Designing a minibinder against a Barwin domain-containing protein

The target is a Barwin domain-containing protein from Xylariomycetidae, possibly a single domain of it: MLRPLFLTAAFATLGFGLPAIDKGPVGMDPTKAFNGWMTWYDKEGGLGIKPGACGEINYKNQKIVALNKYQFAELSNSANPNNAAVCHKKIRIKHEGRETDAEVTDQCDGCGYGDIDGTQAVFNELVGGLGAGNVSVTWSFK

The starting design is an 80-residue minibinder: QRKKYYKNPKISFKQGVKFLLERMEHALENDDDDDDDEFEENAKKLVEYVIEQDPENAEKAKKVGKIIIKEYKIKKALKQ

The two are predicted to dock like this:
Amino acid sequence: MLRPLFLTAAFATLGFGLPAIDKGPVGMDPTKAFNGWMTWYDKEGGLGIKPGACGEINYKNQKIVALNKYQFAELSNSANPNNAAVCHKKIRIKHEGRETDAEVTDQCDGCGYGDIDGTQAVFNELVGGLGAGNVSVTWSFK
Amino acid sequence: QRKKYYKNPKISFKQGVKFLLERMEHALENDDDDDDDEFEENAKKLVEYVIEQDPENAEKAKKVGKIIIKEYKIKKALKQ
């Protein structure tokens, strides 16, 4: 499977569409789109049981995502992780002509850059079922 | 297949009690077909997490957990 990578020989990083720029500690530029995998998680990941990274218990019927740890850290501007600037920010997720909005309330430590891990509510609305397990998405902050 | 991990904040016994109460209220308001066993199982897992995070209050956490599970069952039955 080919990822949409456009390699250059210069000092560019792998992600041409992800600028090698530092947007600052709190930059959530809504004109930037990210590409990654979207999966879903349940109570094996602590959903509905333990508080998430933003300090609240999240439930399967809420439209929330766990953001990969790399972007969560990159977009945090607080010594207290529960008050990270990315907490409660809304994103728009697109997959094969469908789109939905979700709120960042958790951090996925096992995800790669650009990846998100949604509740069943988010995944079902976007994909129409849970059976795929993961799908390729484009998403941005609102 | 690699297991995914999530960042869970440290919590005290008092925060644990607050979360247990909030969890009970959520379960009572969202009466889906996931049964009483799911609430009890999940409440017990949250108690285990509280004990892990605040072992000085382990016995209190166990007692509160039992009380909340019993209260849930009573309130669920009264909603009929």

The binder's N-terminal loop lies along target residues Gln107 to Asp109, with binder Lys4 and Tyr6 reaching target Asp117. Two binder helices meet the target loop running from Lys43 to Tyr59. All structures and binding effects described here come from computational prediction rather than experiment. Each round changes the baseline, the best binder so far.

Round 1 tries Y5P, which is predicted to be strongly deleterious. Binder Tyr5, in the N-terminal loop, forms a backbone hydrogen bond with target Asp109, and the variant cannot be placed reliably. Proline restricts the backbone, which this particular design may accommodate poorly.

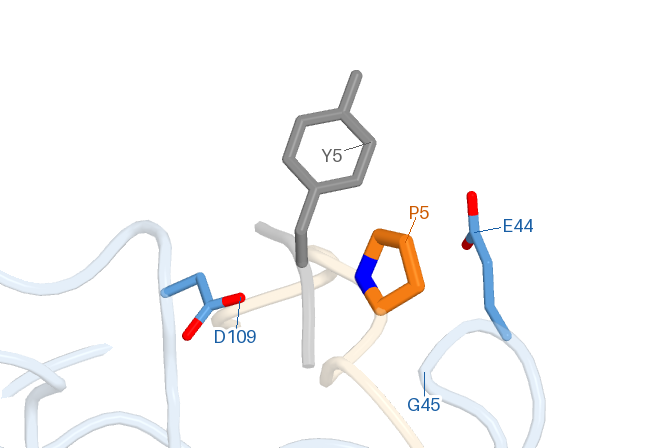
Y5P, overlaid on the earlier pose near target Glu44, Gly45 and Asp109, with the old side chain gray, the new one orange and target residues blue. In every panel, a dashed line is a polar contact in that particular model; the discussion ignores those that don't recur across predictions.

Round 2 combines K3Y, K7S and R23Y, and predicted binding is much weaker. In the baseline, loop residue Lys3 grazes target Glu44, Lys7 pairs its backbone with target Ala53 and Gln107, and Arg23 in helix 1 hydrogen-bonds to the backbone of target Gly48. With no dependable pose for the variant, the damage cannot be traced to one change.

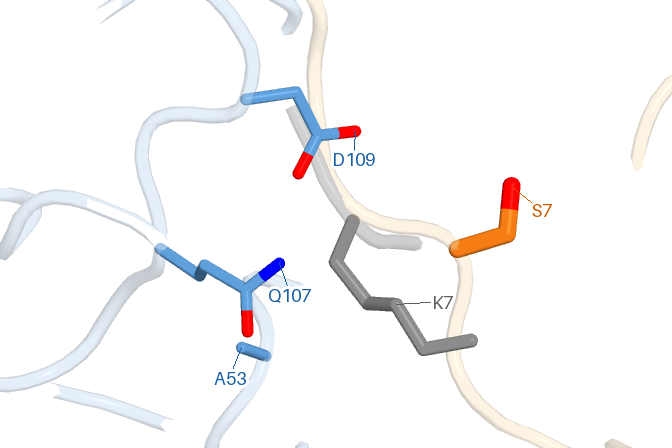
K7S beside target Ala53, Gln107 and Asp109.

In round 3, K4W, H26F and D34Y together are predicted to be highly deleterious. Binder Lys4 hydrogen-bonds to target Thr39 and forms a salt bridge with Asp117, a charge pairing tryptophan cannot supply. Binder His26 rests against target Tyr59, while Asp34 only brushes Lys60. Losing the salt bridge may contribute, but the variant's placement is uncertain.

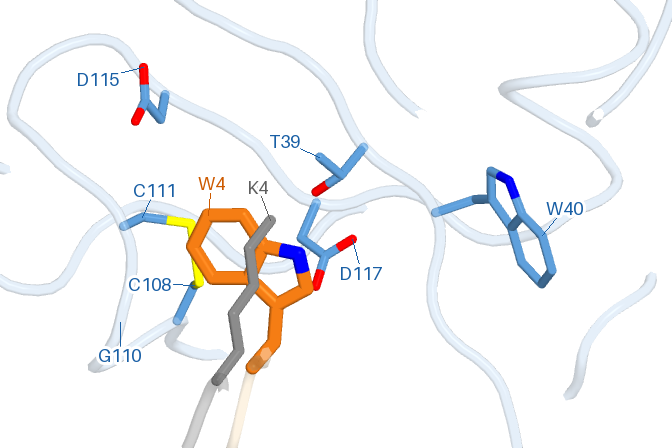
K4W among target Thr39, Cys108, Cys111 and Asp117.

Round 4 makes Y49H alone, and the design is predicted to bind more weakly. Binder Tyr49, in helix 2, lies against target Lys50. The variant has no trustworthy pose, but a smaller, more polar ring may cover the lysine's hydrocarbon stem less well.

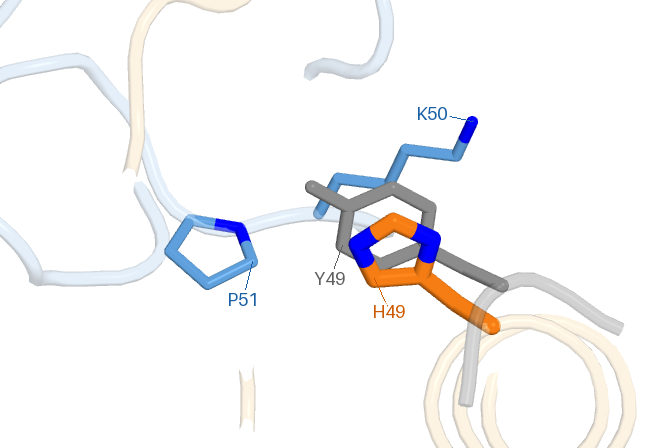
Y49H next to target Lys50 and Pro51.

Round 5 brings Y5F, E22R and D34E, with a strongly deleterious predicted effect. Binder Tyr5 engages target Asp109 through its backbone, and Glu22 and Asp34 only skim target Tyr59 and Lys60, respectively. These contacts do not explain so large a loss, and the new arrangement is unresolved.

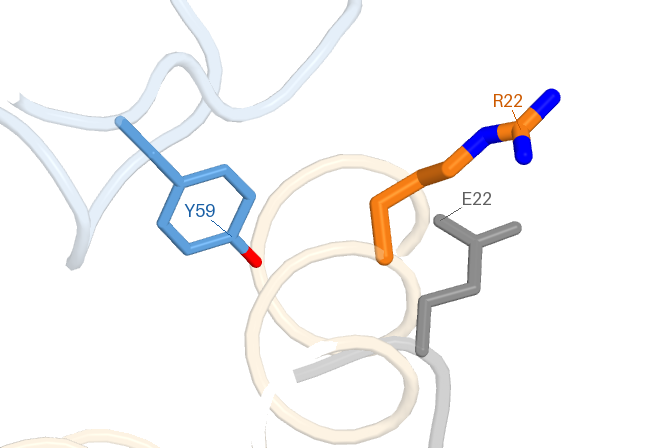
E22R, overlaid on the earlier pose, near target Tyr59.

With K4M, Y6M and I11E, round 6 is predicted to bind more weakly. Binder Tyr6 nestles among target Tyr41, Gly45, Ala66 and Cys108 and hydrogen-bonds to Asp117, while Ile11 grazes target Pro51. The methionines remove both side chains that bond to Asp117, a plausible cost, though no reliable pose confirms it.

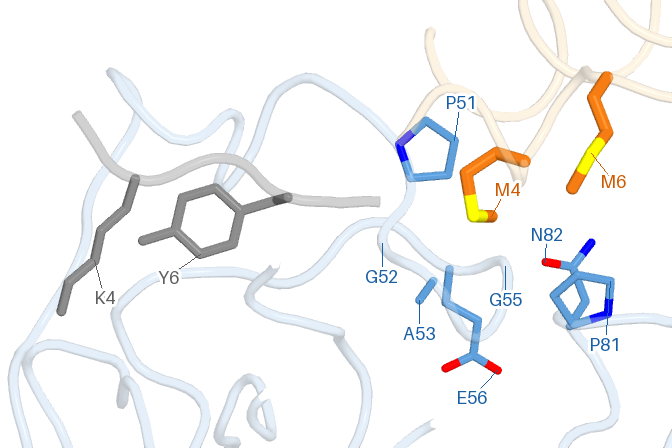
K4M and Y6M, overlaid on the earlier pose, with target Pro51, Gly52, Ala53 and Asn82.

Round 7 tests R23E, which is predicted to be strongly beneficial. Binder Arg23 gives up its hydrogen bond to the backbone of target Gly48, and the glutamate settles against target Ile49. A shorter side chain may fit here more easily, and shedding positive charge may help near target Lys50. The Glu23 design becomes the baseline.

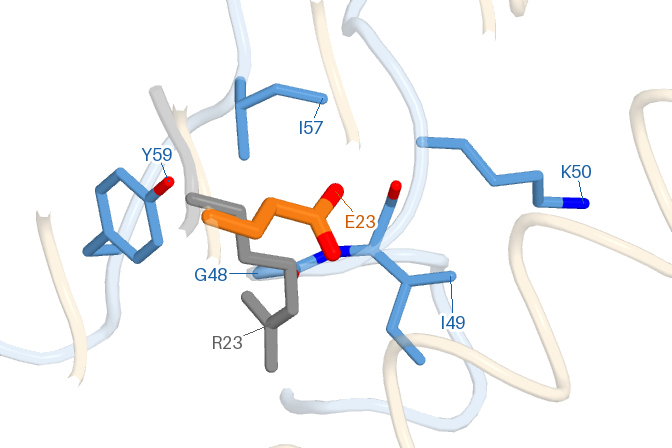
R23E among target Gly48, Ile49, Lys50, Ile57 and Tyr59.

Round 8 combines K7N, E23Y and E38M and is predicted to bind far more weakly. Binder Lys7 lies against target Ala53 and Gln107, Glu23 against Ile49, and Glu38 in helix 2 sits at the edge of target Lys43 and Lys60. The variant's position is uncertain. As in round 2, replacing Lys7 coincides with Tyr23, so their effects remain entangled.

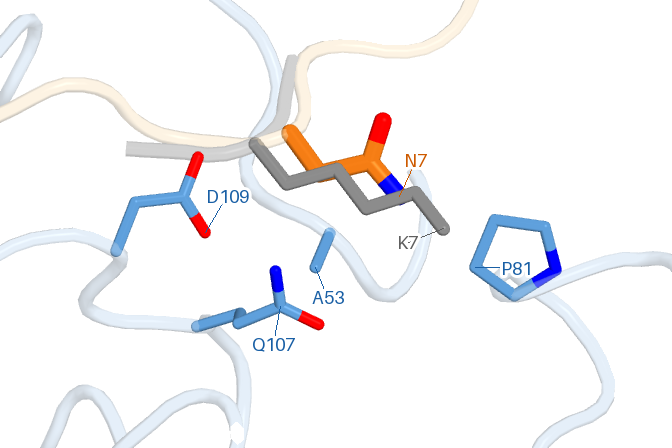
K7N with target Ala53, Pro81, Gln107 and Asp109.

E38K, in round 9, is predicted to be severely deleterious, and no credible pose emerges. Although binder Glu38 makes only glancing contact with target Lys43 and Lys60, charges act over a distance. Reversing this one probably turns attraction into repulsion.

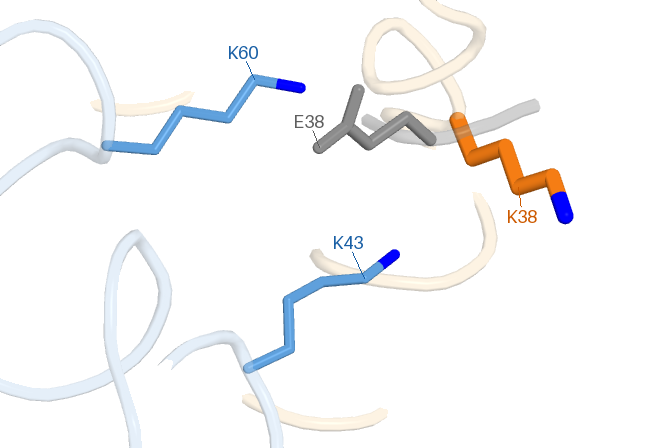
E38K, overlaid on the earlier pose, near target Lys43 and Lys60.

Round 10 applies Y5P to the Glu23 baseline, and predicted binding weakens. Pro5 keeps a backbone hydrogen bond with target Asp109, adds one with Gly110 and rests against both, while binder Glu23 gains contact with target Ile57. The added contacts do not explain the decline.

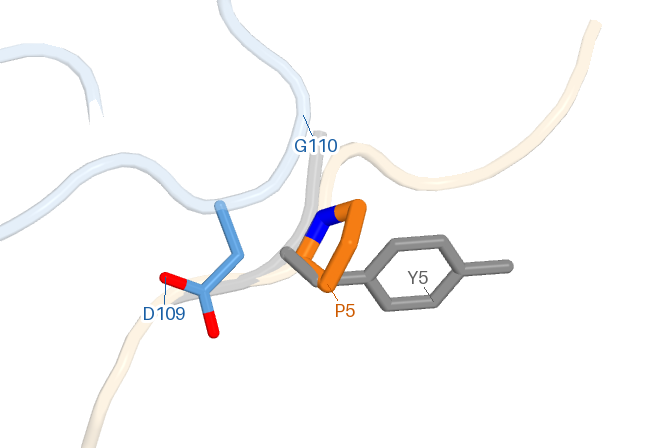
Y5P beside target Asp109 and Gly110.

Round 11 tries Y5K, which is predicted to be neutral. The backbone bond to target Asp109 survives, and binder Glu23 trades target Ile49 for Ile57. Position 5 appears to act mainly through its main chain, so the ring is dispensable here. The baseline keeps Tyr5.

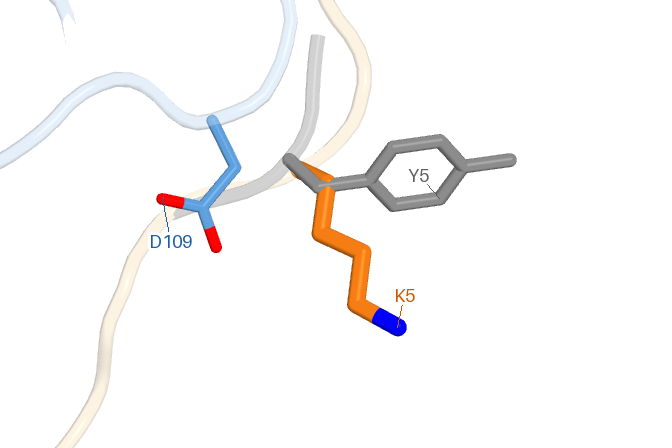
Y5K beside target Asp109.

Round 12 makes Y6P, F19L and N42E, and much weaker binding is predicted. Proline removes the ring and hydroxyl that binder Tyr6 offers target Tyr41 and Asp117. Leucine shrinks Phe19, which covers target Pro51 and Ile57 from helix 1. Binder Asn42 hydrogen-bonds to target Lys43 and touches Ile49. Any of these could matter, and the variant cannot be docked with confidence.

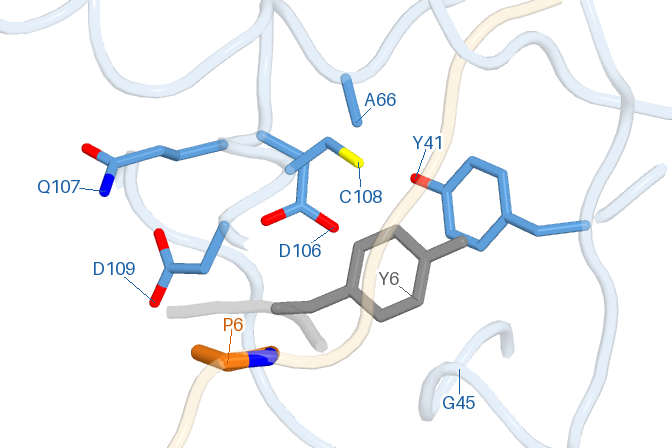
Y6P, overlaid on the earlier pose, among target Tyr41, Gly45, Ala66 and Cys108.

In round 13, K7F, P9W and Y49D are jointly predicted to be very deleterious. Large rings replace binder Lys7, beside target Ala53 and Gln107, and Pro9, against target Pro51. Aspartate removes the aromatic cover over target Lys50. Crowding or lost packing could be responsible, but there is no firm pose to check.

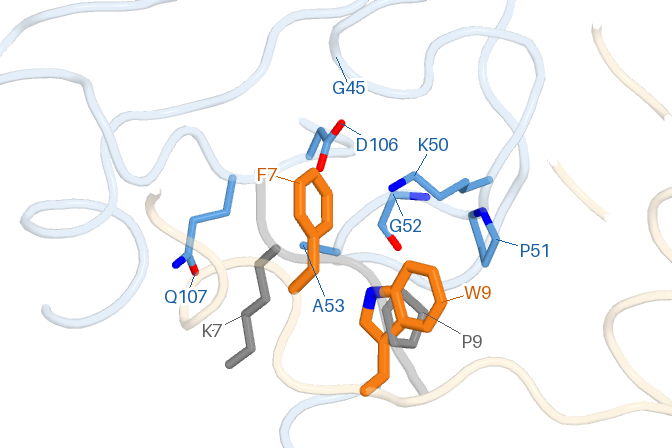
K7F and P9W, overlaid on the earlier pose, near target Pro51, Ala53 and Gln107.

Round 14 tests P9K alone, and it is predicted to bind more weakly. Binder Pro9 simply rests on target Pro51. Lys9 keeps that contact, bonds through its backbone to Pro51 and Gly52, and reaches target Gly55 and Asn82. Proline may help by stiffening the binder's loop, an advantage these extra contacts might not repay.

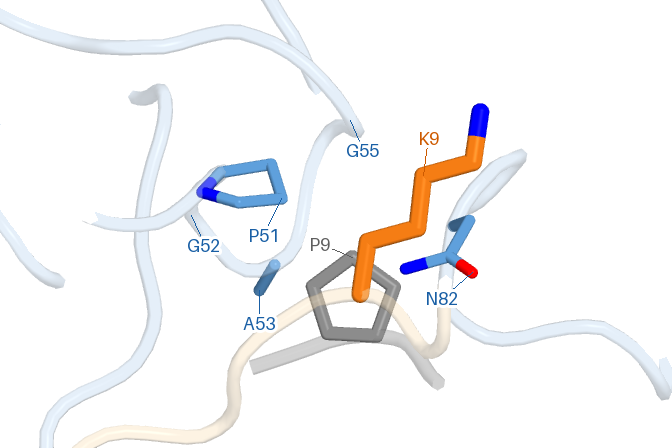
P9K among target Pro51, Gly52, Gly55 and Asn82.

Round 15 combines E23M, K45E and L46H, and the design is predicted to bind far more tightly. Position 23 moves from target Ile49 to Ile57, a good hydrophobic partner for methionine. In helix 2, Glu45 keeps the contact Lys45 had with target Ile49. Where Leu46 only grazed Ile49, His46 lies against it and hydrogen-bonds to its backbone. Elsewhere, binder Asn30 gains a hydrogen bond to target Asn61, and Tyr6 loses its packing against target Asp117 but keeps the hydrogen bond. The credit belongs to the set, and all three changes enter the baseline.

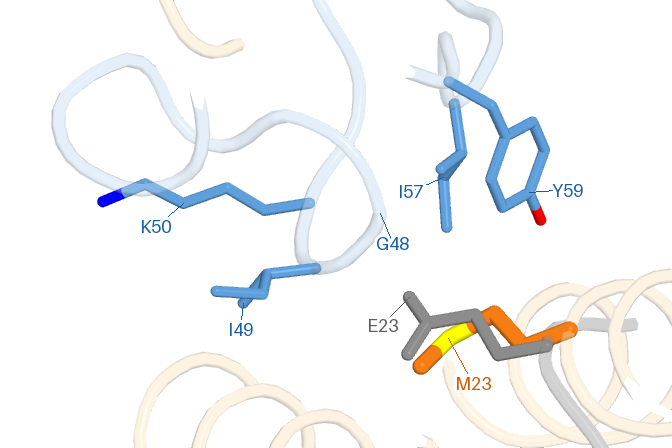
E23M among target Gly48, Ile49, Lys50, Ile57 and Tyr59.

Round 16 returns to Y5P, now predicted to be neutral. Tyr5 in this baseline already bonds through its backbone to target Asp109 and Gly110, and Pro5 keeps those bonds while leaning on both residues. The cost of proline evidently depends on the rest of the binder. The baseline stands.

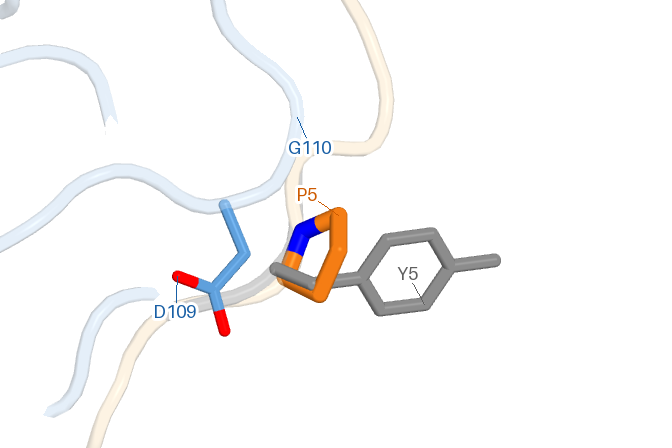
Y5P against target Asp109 and Gly110.

Round 17 introduces Q1M, N8W and Y49S, a combination predicted to be deleterious. The previously free binder terminus now brushes target Gly110. Trp8 and Ser49 both still touch target Lys50, but Asn8's hydrogen bond to the backbone of target Pro51 is gone. Binder Lys4 also loses target Cys108, and Lys7 loses its backbone bond and packing with target Ala53, suggesting that the loop sits less snugly.

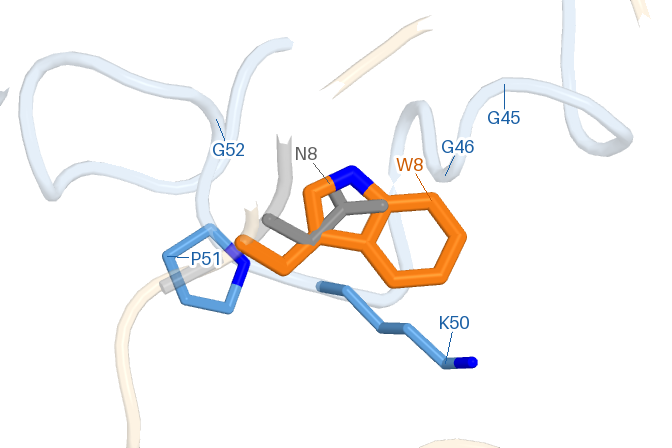
N8W near target Gly45, Lys50 and Pro51.

Y6H, N8Y and P9K, in round 18, are together predicted to be neutral. His6 loses target Ala66 but stays against Tyr41, Gly45 and Cys108, and hydrogen-bonds to both Asp106 and Asp117. Tyr8 swaps the backbone bond to target Pro51 for one to Gly45. Lys9 again bonds to target Pro51 and reaches Gly55 and Asn82, while binder His46 loses its packing against target Ile49. Gains and losses may cancel, and none of these changes is kept.

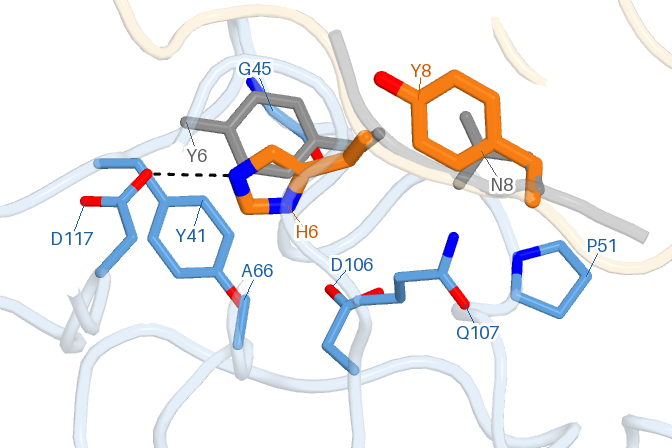
Y6H and N8Y among target Tyr41, Gly45, Asp106 and Asp117.

The best design overall is that of round 15, which carries R23M, K45E and L46H relative to the start. It has a confidently modelled interface and is predicted to bind far more tightly: QRKKYYKNPKISFKQGVKFLLEMMEHALENDDDDDDDEFEENAKEHVEYVIEQDPENAEKAKKVGKIIIKEYKIKKALKQ

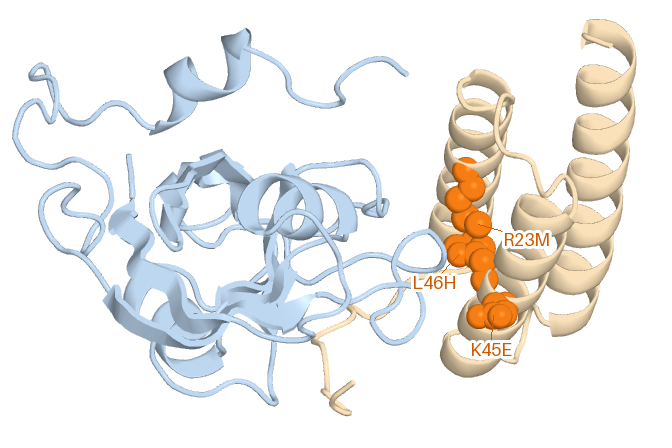
The final complex, with the target pale blue, the binder pale orange and side chains that differ from the start as orange spheres.

For this target, the predictions favor a binder loop that pairs its backbone with target Ala53, Gln107, Asp109 and Gly110. The best design puts a positive side chain at position 4 and a hydrogen-bonding ring at position 6, both facing target Asp117. It also keeps Lys7 and Asn8, although none of these four was changed alone. Position 9 prefers proline to lysine, while position 5 is more permissive.

From the helices, the predictions favor hydrophobic cover for target Pro51 and Ile57, supplied by Phe19 and Met23, and tyrosine at position 49 over target Lys50. Binder His26 rests on target Tyr59, and Asn30 bonds to Asn61. Acidic binder residues 38 and 41 form salt bridges with target Lys60 and Lys43, respectively, while Asn42, Glu45 and His46 surround target Ile49, with His46 also bonding to its backbone. The predictions argue against arginine at 23, lysine at 38, histidine at 49 and stripping the loop of its partners for Asp117. They also caution against judging a change by how many contacts it adds.